# An antibody against D-ribose pyranase, mutation by mutation

A lone tyrosine stood out on this face of bacterial D-ribose pyranase, an aromatic ring in a patch of loops flanked by lysine-rich helices. That surface was the target, and the binder was an antibody Fv.

The target sequence: MRKTSLLNSNISSVISKMGHTDMLAIGDCGLPIPKETERIDLALIKGVPGFIETLKAILEELQVEEVLIAKETEKVSPELFTEIKEIIKDTKITFISHEELKKELKDCKAVVRTGEQTPYANIILKSGVVF

The starting antibody: VH: EVQLVESGAEVKKPGSSVKVSCKASGDSIRWAPISWVRQAPGQGLEWMGGIMLIYGMENYAQKFQGRVTITADESTSTAYMELSSLRSEDTAVYYCARSVDDDDDDDDYHDAMAVWGQGTTVTVSS VL: QSALTQPASVSGSLGQSVTISCTGSSSDEDLMDVVSWYQQHPGKAPNLMIYDDIRISGVSNRFSGSKSGNTASLTISGLQAEDEADYYCSSLPLILDDVFGGGTKLTVL

Structure prediction before any mutation:
């Protein structure tokens, strides 16, 4: 029985199976998700759940050593990007193009789809070592 | 299979407006951008603008800002482009086009205009 | 004014190769990140051939795309009569912000 705020059993199952350097993505409502990649679709209605609240909930469970963020995110959505930085603090950020981010989704264990309507609100979380 | 069918040819007077429809079949118009592209006789392709319902967004090329309105009706799977204050220079073929949606089973998903309507000829003459 | 520059025309003989260039403004370093190529025969809608450096399913392997700096190139090898068409490059720097080049008429001699 988990004691954190994350109640979604599909996300928790994926996190529990992730090893060092495995990747989990969180995306906005419009992010194309490869057919072969597990889709965890949380989108209920426009804006719900939000990207930021989903990120916070996942990071309570997942140890992350690196994140991949599209370079377009700061350019188009600077307020969202600032919130992401506040949440991830000292975690290493690798910037890639949005096209490269979409290609990386094939290597993710899952992609969590949110209801977020901000374009380029996407992040790839690379699992760290749990001690 | 996604298909786009546009409304029929139109003849318009200068100063009037035209509204071209683009009905999609085979998939929802919610997920992927729908663009409008025109081509005057003997000329190249011009992107006019587009709409992406999943984000609630539309955008227009600078040249057409203020004269073009792009809308869509998800319940009828139909996009619309309205061009106002028509001039003879607006005589062209008007295409709707869309990219692959986010649920496509293609391994090479892309944002380029993969599916095109047949084109709608709009003639502006006095 | 298109931000993408193509030659107005190119020509080549049957069985030869041609290359069509598409050059973006150097002032927008992201403009050429993703370039697509379209073929258009007279009286027809454009047909997507290349997305970035990926050939679309069903397109002949005689067509290939490449990019170096702010110039993208479409190469057509083994020219055939049916390759005679107009070719357009397109850039998609941001969502709902498409740009077309001026187009290139390919004549097969």

Each effect rested on a computed assessment of a predicted structure; nothing was measured. H: and L: mark the antibody's heavy and light chains, target residues carry no prefix, and numbering is sequential along each chain.

## 1. H:G56D, H:D102E and L:I95L

At the outset, H:G56 and H:D102 had no stable partner, while L:I95 in CDR-L3 lay against that tyrosine, Y120, with a backbone hydrogen bond. The mutant came out ahead in the prediction and became the incumbent, the design to build on and beat.

Leucine preserved the Y120 contacts, H:E102 stayed free, and H:M57 slipped off P119. H:D56 gained a salt bridge to K46, the likeliest source of the improvement, although it was not tested alone.

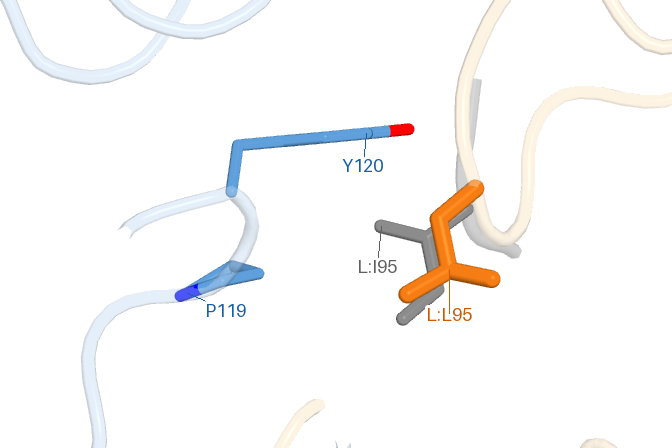
L:I95L beside P119 and Y120, with the old side chain gray, the new one orange and target residues blue. The close-ups each come from a single predicted structure, whose polar contacts are dashed; the discussion ignores those that don't recur across predictions.

## 2. H:Y109P, L:D30E and L:L95I

H:Y109 had rested on P32, L:D30 had paired with K71, and L:L95 had held Y120. This step was predicted to be neutral, so the incumbent stayed. Proline gave up P32, glutamate paired with K75 instead, and isoleucine added P119. Gains and losses may have cancelled.

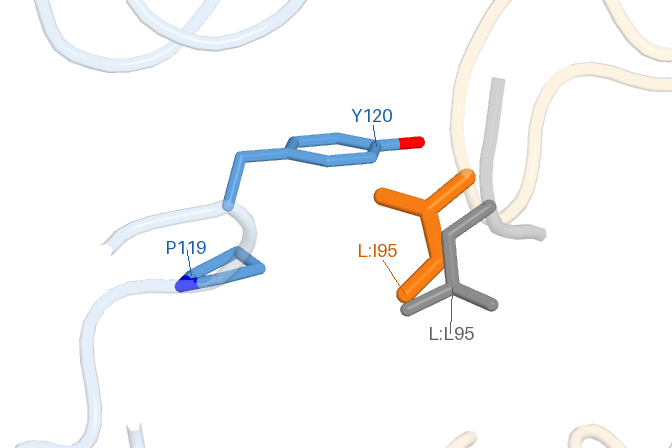
L:L95I next to P119 and Y120.

## 3. H:R30Y, H:W31N, H:A32V and H:D101S

Of these residues, mostly in CDR-H1, only H:W31 had a steady contact, against R113. The mutations were predicted to be beneficial, and all four entered the incumbent.

H:Y30 merely grazed K46, and the others made no lasting contact, so local interactions did not explain the gain. A new salt bridge from H:D108 to K106 suggested an indirect effect on CDR-H3.

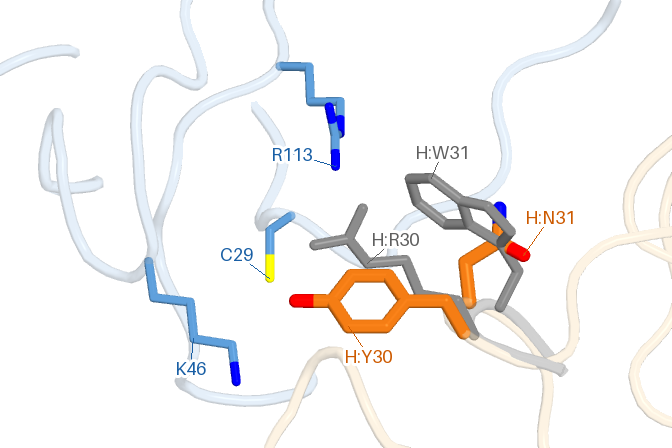
H:W31N and H:R30Y with C29, K46 and R113.

## 4. H:Y55M, H:D56Q and L:D33Y

In CDR-H2, H:Y55 had nestled among D28, C29, G30, Q117 and P119, hydrogen bonding to D28. H:D56 had engaged K46 and Q117, and L:D33 had paired with K71. The design came out far behind in the prediction.

Methionine kept much of the packing but lost the D28 bond. H:Q56 lay against Q117 and L:Y33 against E99 and E100, their salt bridges gone. Packing apparently could not replace those polar interactions.

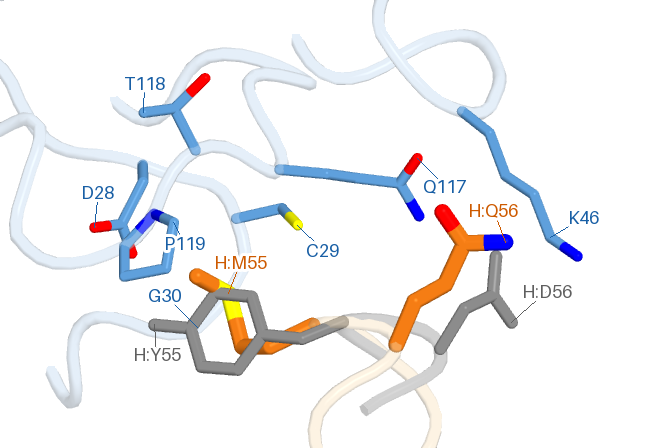
H:Y55M and H:D56Q among D28, K46, Q117 and P119.

## 5. H:Y55M, H:E102Y and H:D111Y

Here H:Y55, the partner of D28, changed alongside two CDR-H3 acids. H:E102 had brushed I33, K35 and R39, and H:D111 had bridged to K102 near E99. The combination was predicted to be strongly deleterious. No reliable binding arrangement emerged, perhaps because polar anchors in two loops went at once.

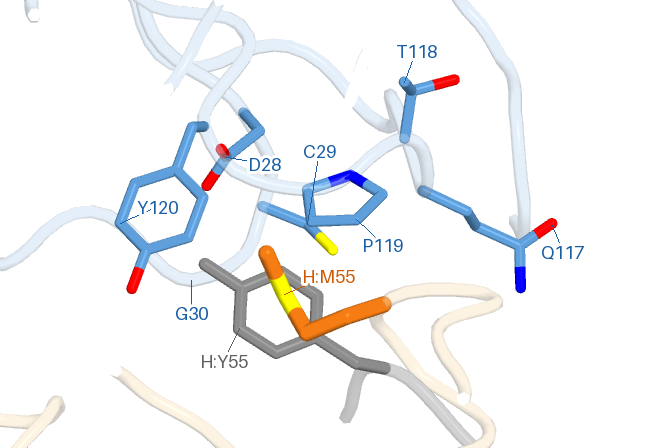
H:Y55M with D28, G30, Q117 and P119.

## 6. H:Y30G, H:D111Q and L:Y51E

H:Y30 had grazed K46, H:D111 had paired with K102, and the framework residue L:Y51 had leaned on E99 with a hydrogen bond. In the prediction, this variant fell behind.

H:G30 and L:E51 found no partner, and H:Q111 only skimmed H98, E99 and K102. Salt bridges to K103 and K106 vanished too. Glutamine removed one negative charge near E99, but at the price of the K102 bridge, and the new glutamate probably faced repulsion of its own.

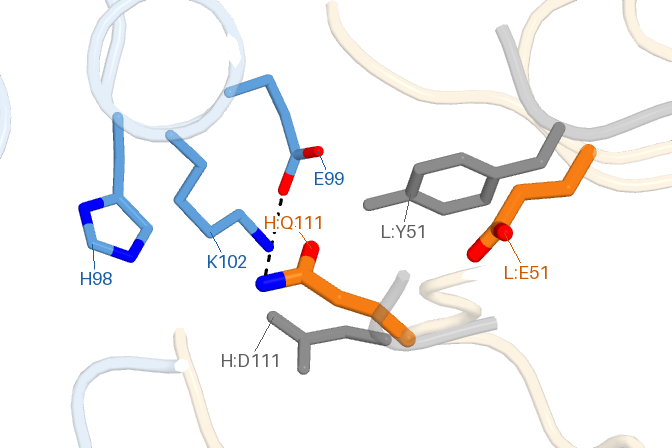
H:D111Q and L:Y51E near H98, E99 and K102.

## 7. H:M52N, H:I54M, H:D103W and L:L94N

H:I54 had covered C29 and G30, and L:L94 had covered E72 and V76. H:D103 had scarcely reached K35, and H:M52 was free. The set came out far behind the incumbent in the prediction.

H:M54 kept C29, H:W103 found P32 and P34, and H:Y109 lost P32. L:N94 left its old patch, plausibly because a small amide suited V76 poorly, though blame could not be assigned to one mutation.

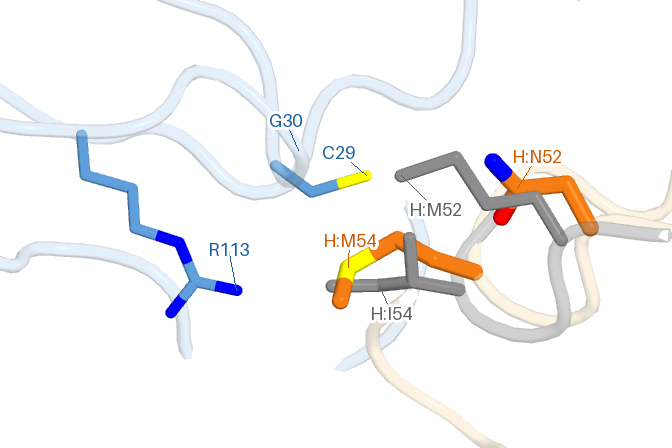
H:I54M and H:M52N beside C29, G30 and R113.

## 8. H:Y30E, H:I54N, H:M57W and H:D111E

Besides covering C29 and G30, H:I54 had made a backbone hydrogen bond to Q117. H:Y30 and H:M57 had lightly touched K46 and P119, respectively, and H:D111 had bridged to K102. The predicted effect was severely deleterious.

The Q117 bond and K102 bridge survived, and tryptophan settled on P119, but H:N54 lost its packing and the antibody shifted. Position 54 seemed to need a nonpolar side chain.

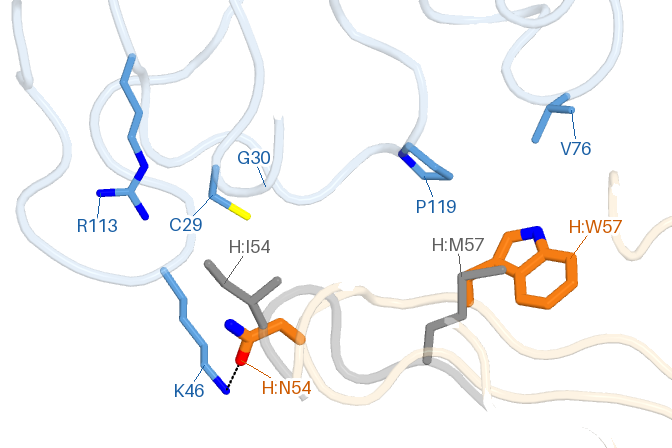
H:I54N and H:M57W with C29, G30 and P119.

## 9. H:I54F, H:E102V and L:L94I

H:I54 had sat on C29 and G30, L:L94 on E72 and V76, and H:E102 loosely by I33, K35 and R39. The prediction put this mutant far behind.

Phenylalanine reached E116 and Q117, and L:I94 exchanged E72 for K75. The antibody moved, separating H:Y55 from C29 and G30, and H:D56 from K46. The rigid ring may have been too bulky to leave its neighbors in place.

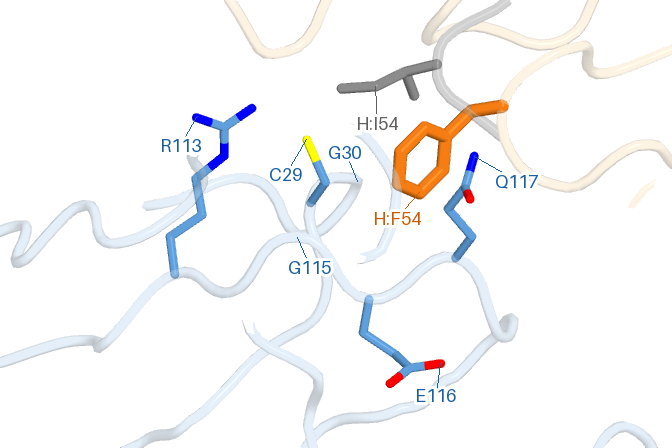
H:I54F among C29, G30, E116 and Q117.

## 10. H:Y30W, H:Y55L, H:D108I and L:L94M

The old residues had linked H:Y55 to D28, H:D108 to K106, L:L94 to E72 and V76, and H:Y30 faintly to K46. Replacing them was predicted to be highly deleterious.

L:M94 still reached V76, but H:L55 retained only Q117, and H:W30 and H:I108 made no stable contact. Losing both the tyrosine's fit and the K106 bridge was the probable cost.

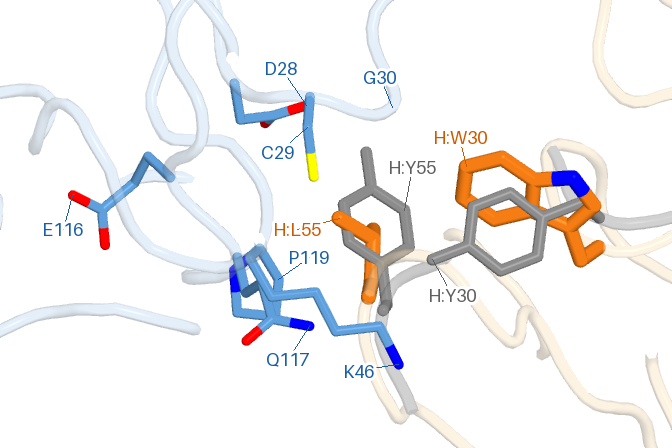
H:Y55L and H:Y30W near D28, K46 and Q117.

## 11. H:Y55T, L:D30N and L:P93Y

H:Y55 had spanned the D28 and Q117 loops, L:D30 had paired with K71 and K75, and L:P93 had brushed E72. This design trailed far behind in the prediction.

L:Y93 gained a hydrogen bond to K75, but H:T55 and L:N30 hardly reached the target. Threonine was presumably too short to bring its hydroxyl to D28, and asparagine lacked the charge for the lysines.

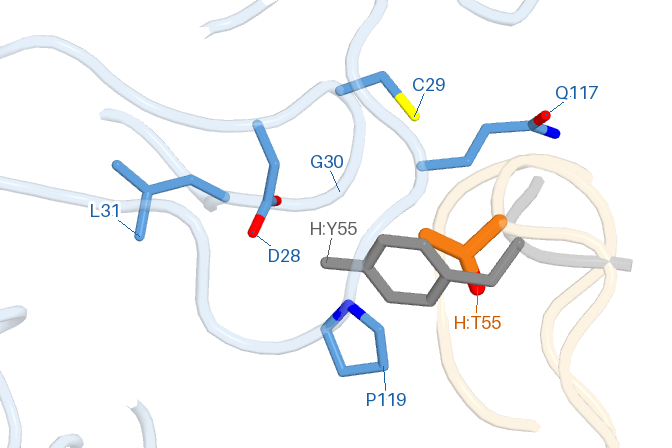
H:Y55T beside D28, C29, G30 and Q117.

## 12. H:Y30L, H:I54M and L:L95I

H:Y30 had skimmed K46, H:I54 had covered C29 and G30, and L:L95 had held Y120. The variant came out level in the prediction and was not kept.

Methionine retained C29 and the Q117 bond, and isoleucine retained Y120, although light-chain bridges to K103 disappeared. Both aliphatic swaps looked tolerable, which pointed to the other mutations in step 7.

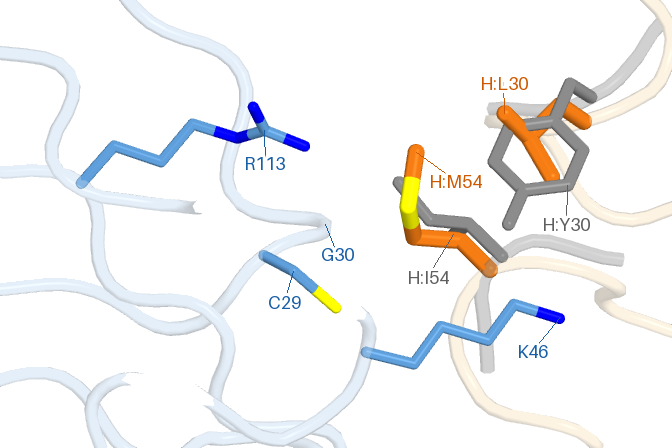
H:I54M and H:Y30L with C29, G30 and K46.

## 13. L:D53E, L:P93L and L:L94F

L:D53 in CDR-L2 had bridged to K103, L:P93 had grazed E72, and L:L94 had rested on E72 and V76. Predicted to be neutral, these mutations left the incumbent unchanged.

Positions 53 and 93 lost contact, while phenylalanine lay on K75 and V76. That patch apparently accepted a larger hydrophobic group, and the L:D53 bridge seemed dispensable.

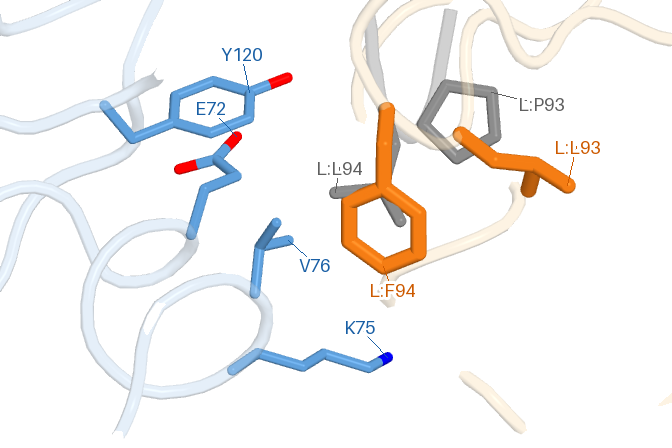
L:L94F and L:P93L near E72, K75, V76 and Y120.

## 14. H:Y55E, H:D108N and L:P93N

H:Y55 had bonded to D28, H:D108 had paired with K106, and L:P93 had just reached E72. The step was predicted to be sharply deleterious. The antibody could not be placed with confidence, so repulsion between the new glutamate and D28 remained only a reasonable guess.

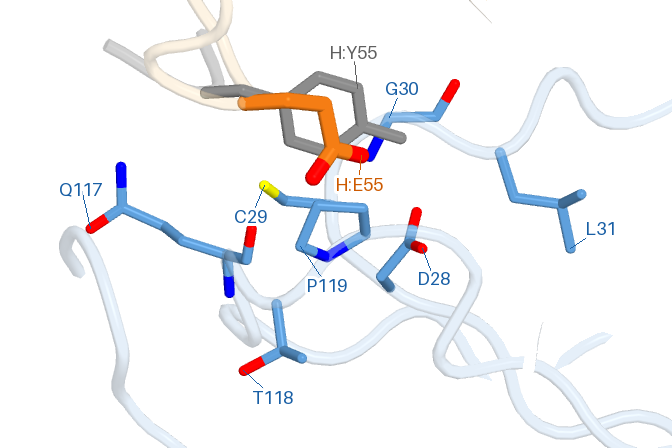
H:Y55E with D28, C29, Q117 and P119.

## 15. H:M52K, L:L92K and L:D97Q

None of these residues had touched the target steadily. Their replacements came out ahead in the prediction and joined the incumbent.

H:K52 brushed G30, H:N31 settled against it, and L:D53 lost K103, while both new light-chain residues stayed free. These contacts explained little; making a very acidic antibody less negative may have steadied its loops.

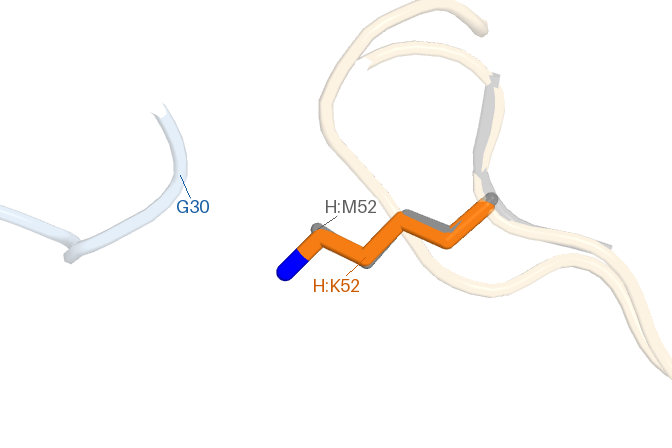
H:M52K beside G30.

## 16. H:Y30H, H:Y55W and H:D103N

H:Y55 had still occupied its niche by D28, with H:Y30 grazing K46 and H:D103 grazing K35. Against the new incumbent, this mutant came out far behind in the prediction.

Tryptophan kept only P119, the other two lost contact, and H:E102 lost its links to I33 and R39. An aromatic ring alone seemed insufficient without tyrosine's size and hydroxyl.

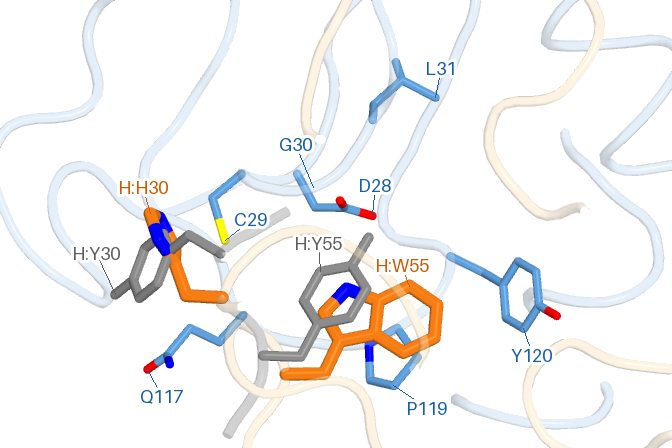
H:Y55W and H:Y30H with D28, Q117, P119 and Y120.

## The design and its target

The best design was that of step 15, carrying the mutations of steps 1, 3 and 15. It came out far ahead of the start in the prediction, with a confidently modelled interface.

Its sequence: VH: EVQLVESGAEVKKPGSSVKVSCKASGDSIYNVPISWVRQAPGQGLEWMGGIKLIYDMENYAQKFQGRVTITADESTSTAYMELSSLRSEDTAVYYCARSVSEDDDDDDYHDAMAVWGQGTTVTVSS VL: QSALTQPASVSGSLGQSVTISCTGSSSDEDLMDVVSWYQQHPGKAPNLMIYDDIRISGVSNRFSGSKSGNTASLTISGLQAEDEADYYCSSKPLLLQDVFGGGTKLTVL

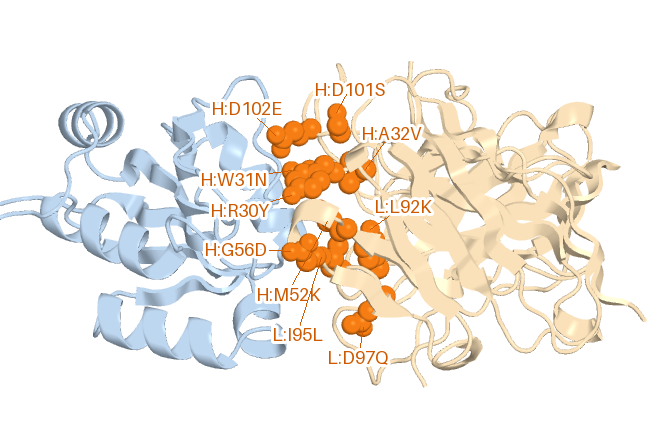
The final complex, with the target pale blue, the antibody pale orange and side chains changed from the start as orange spheres.

So what did the predictions favor? Above all, they favored tyrosine at H:55, fitted between the target's loops and bonded to D28. Every design replacing it fell far behind, although each carried other mutations too. Beside it, H:54 suited isoleucine or methionine. In CDR-L3, L:94 accepted leucine or phenylalanine against V76, and L:95 leucine or isoleucine against Y120.

Around that packing, the predictions favored acids facing the target's basic residues: H:D56 at K46, H:E102 at R39, H:D105 at K35, H:D108 at K106, H:D111 at K102, L:D30 at K75 and L:D52 at K103. The acidic E99 took a hydrogen bond from L:Y51.

The combinations to avoid, by these predictions, replaced H:Y55, put asparagine or phenylalanine at H:54, made L:94 polar or L:51 acidic, or stripped the charge from H:D56, H:D108, H:D111 or L:D30.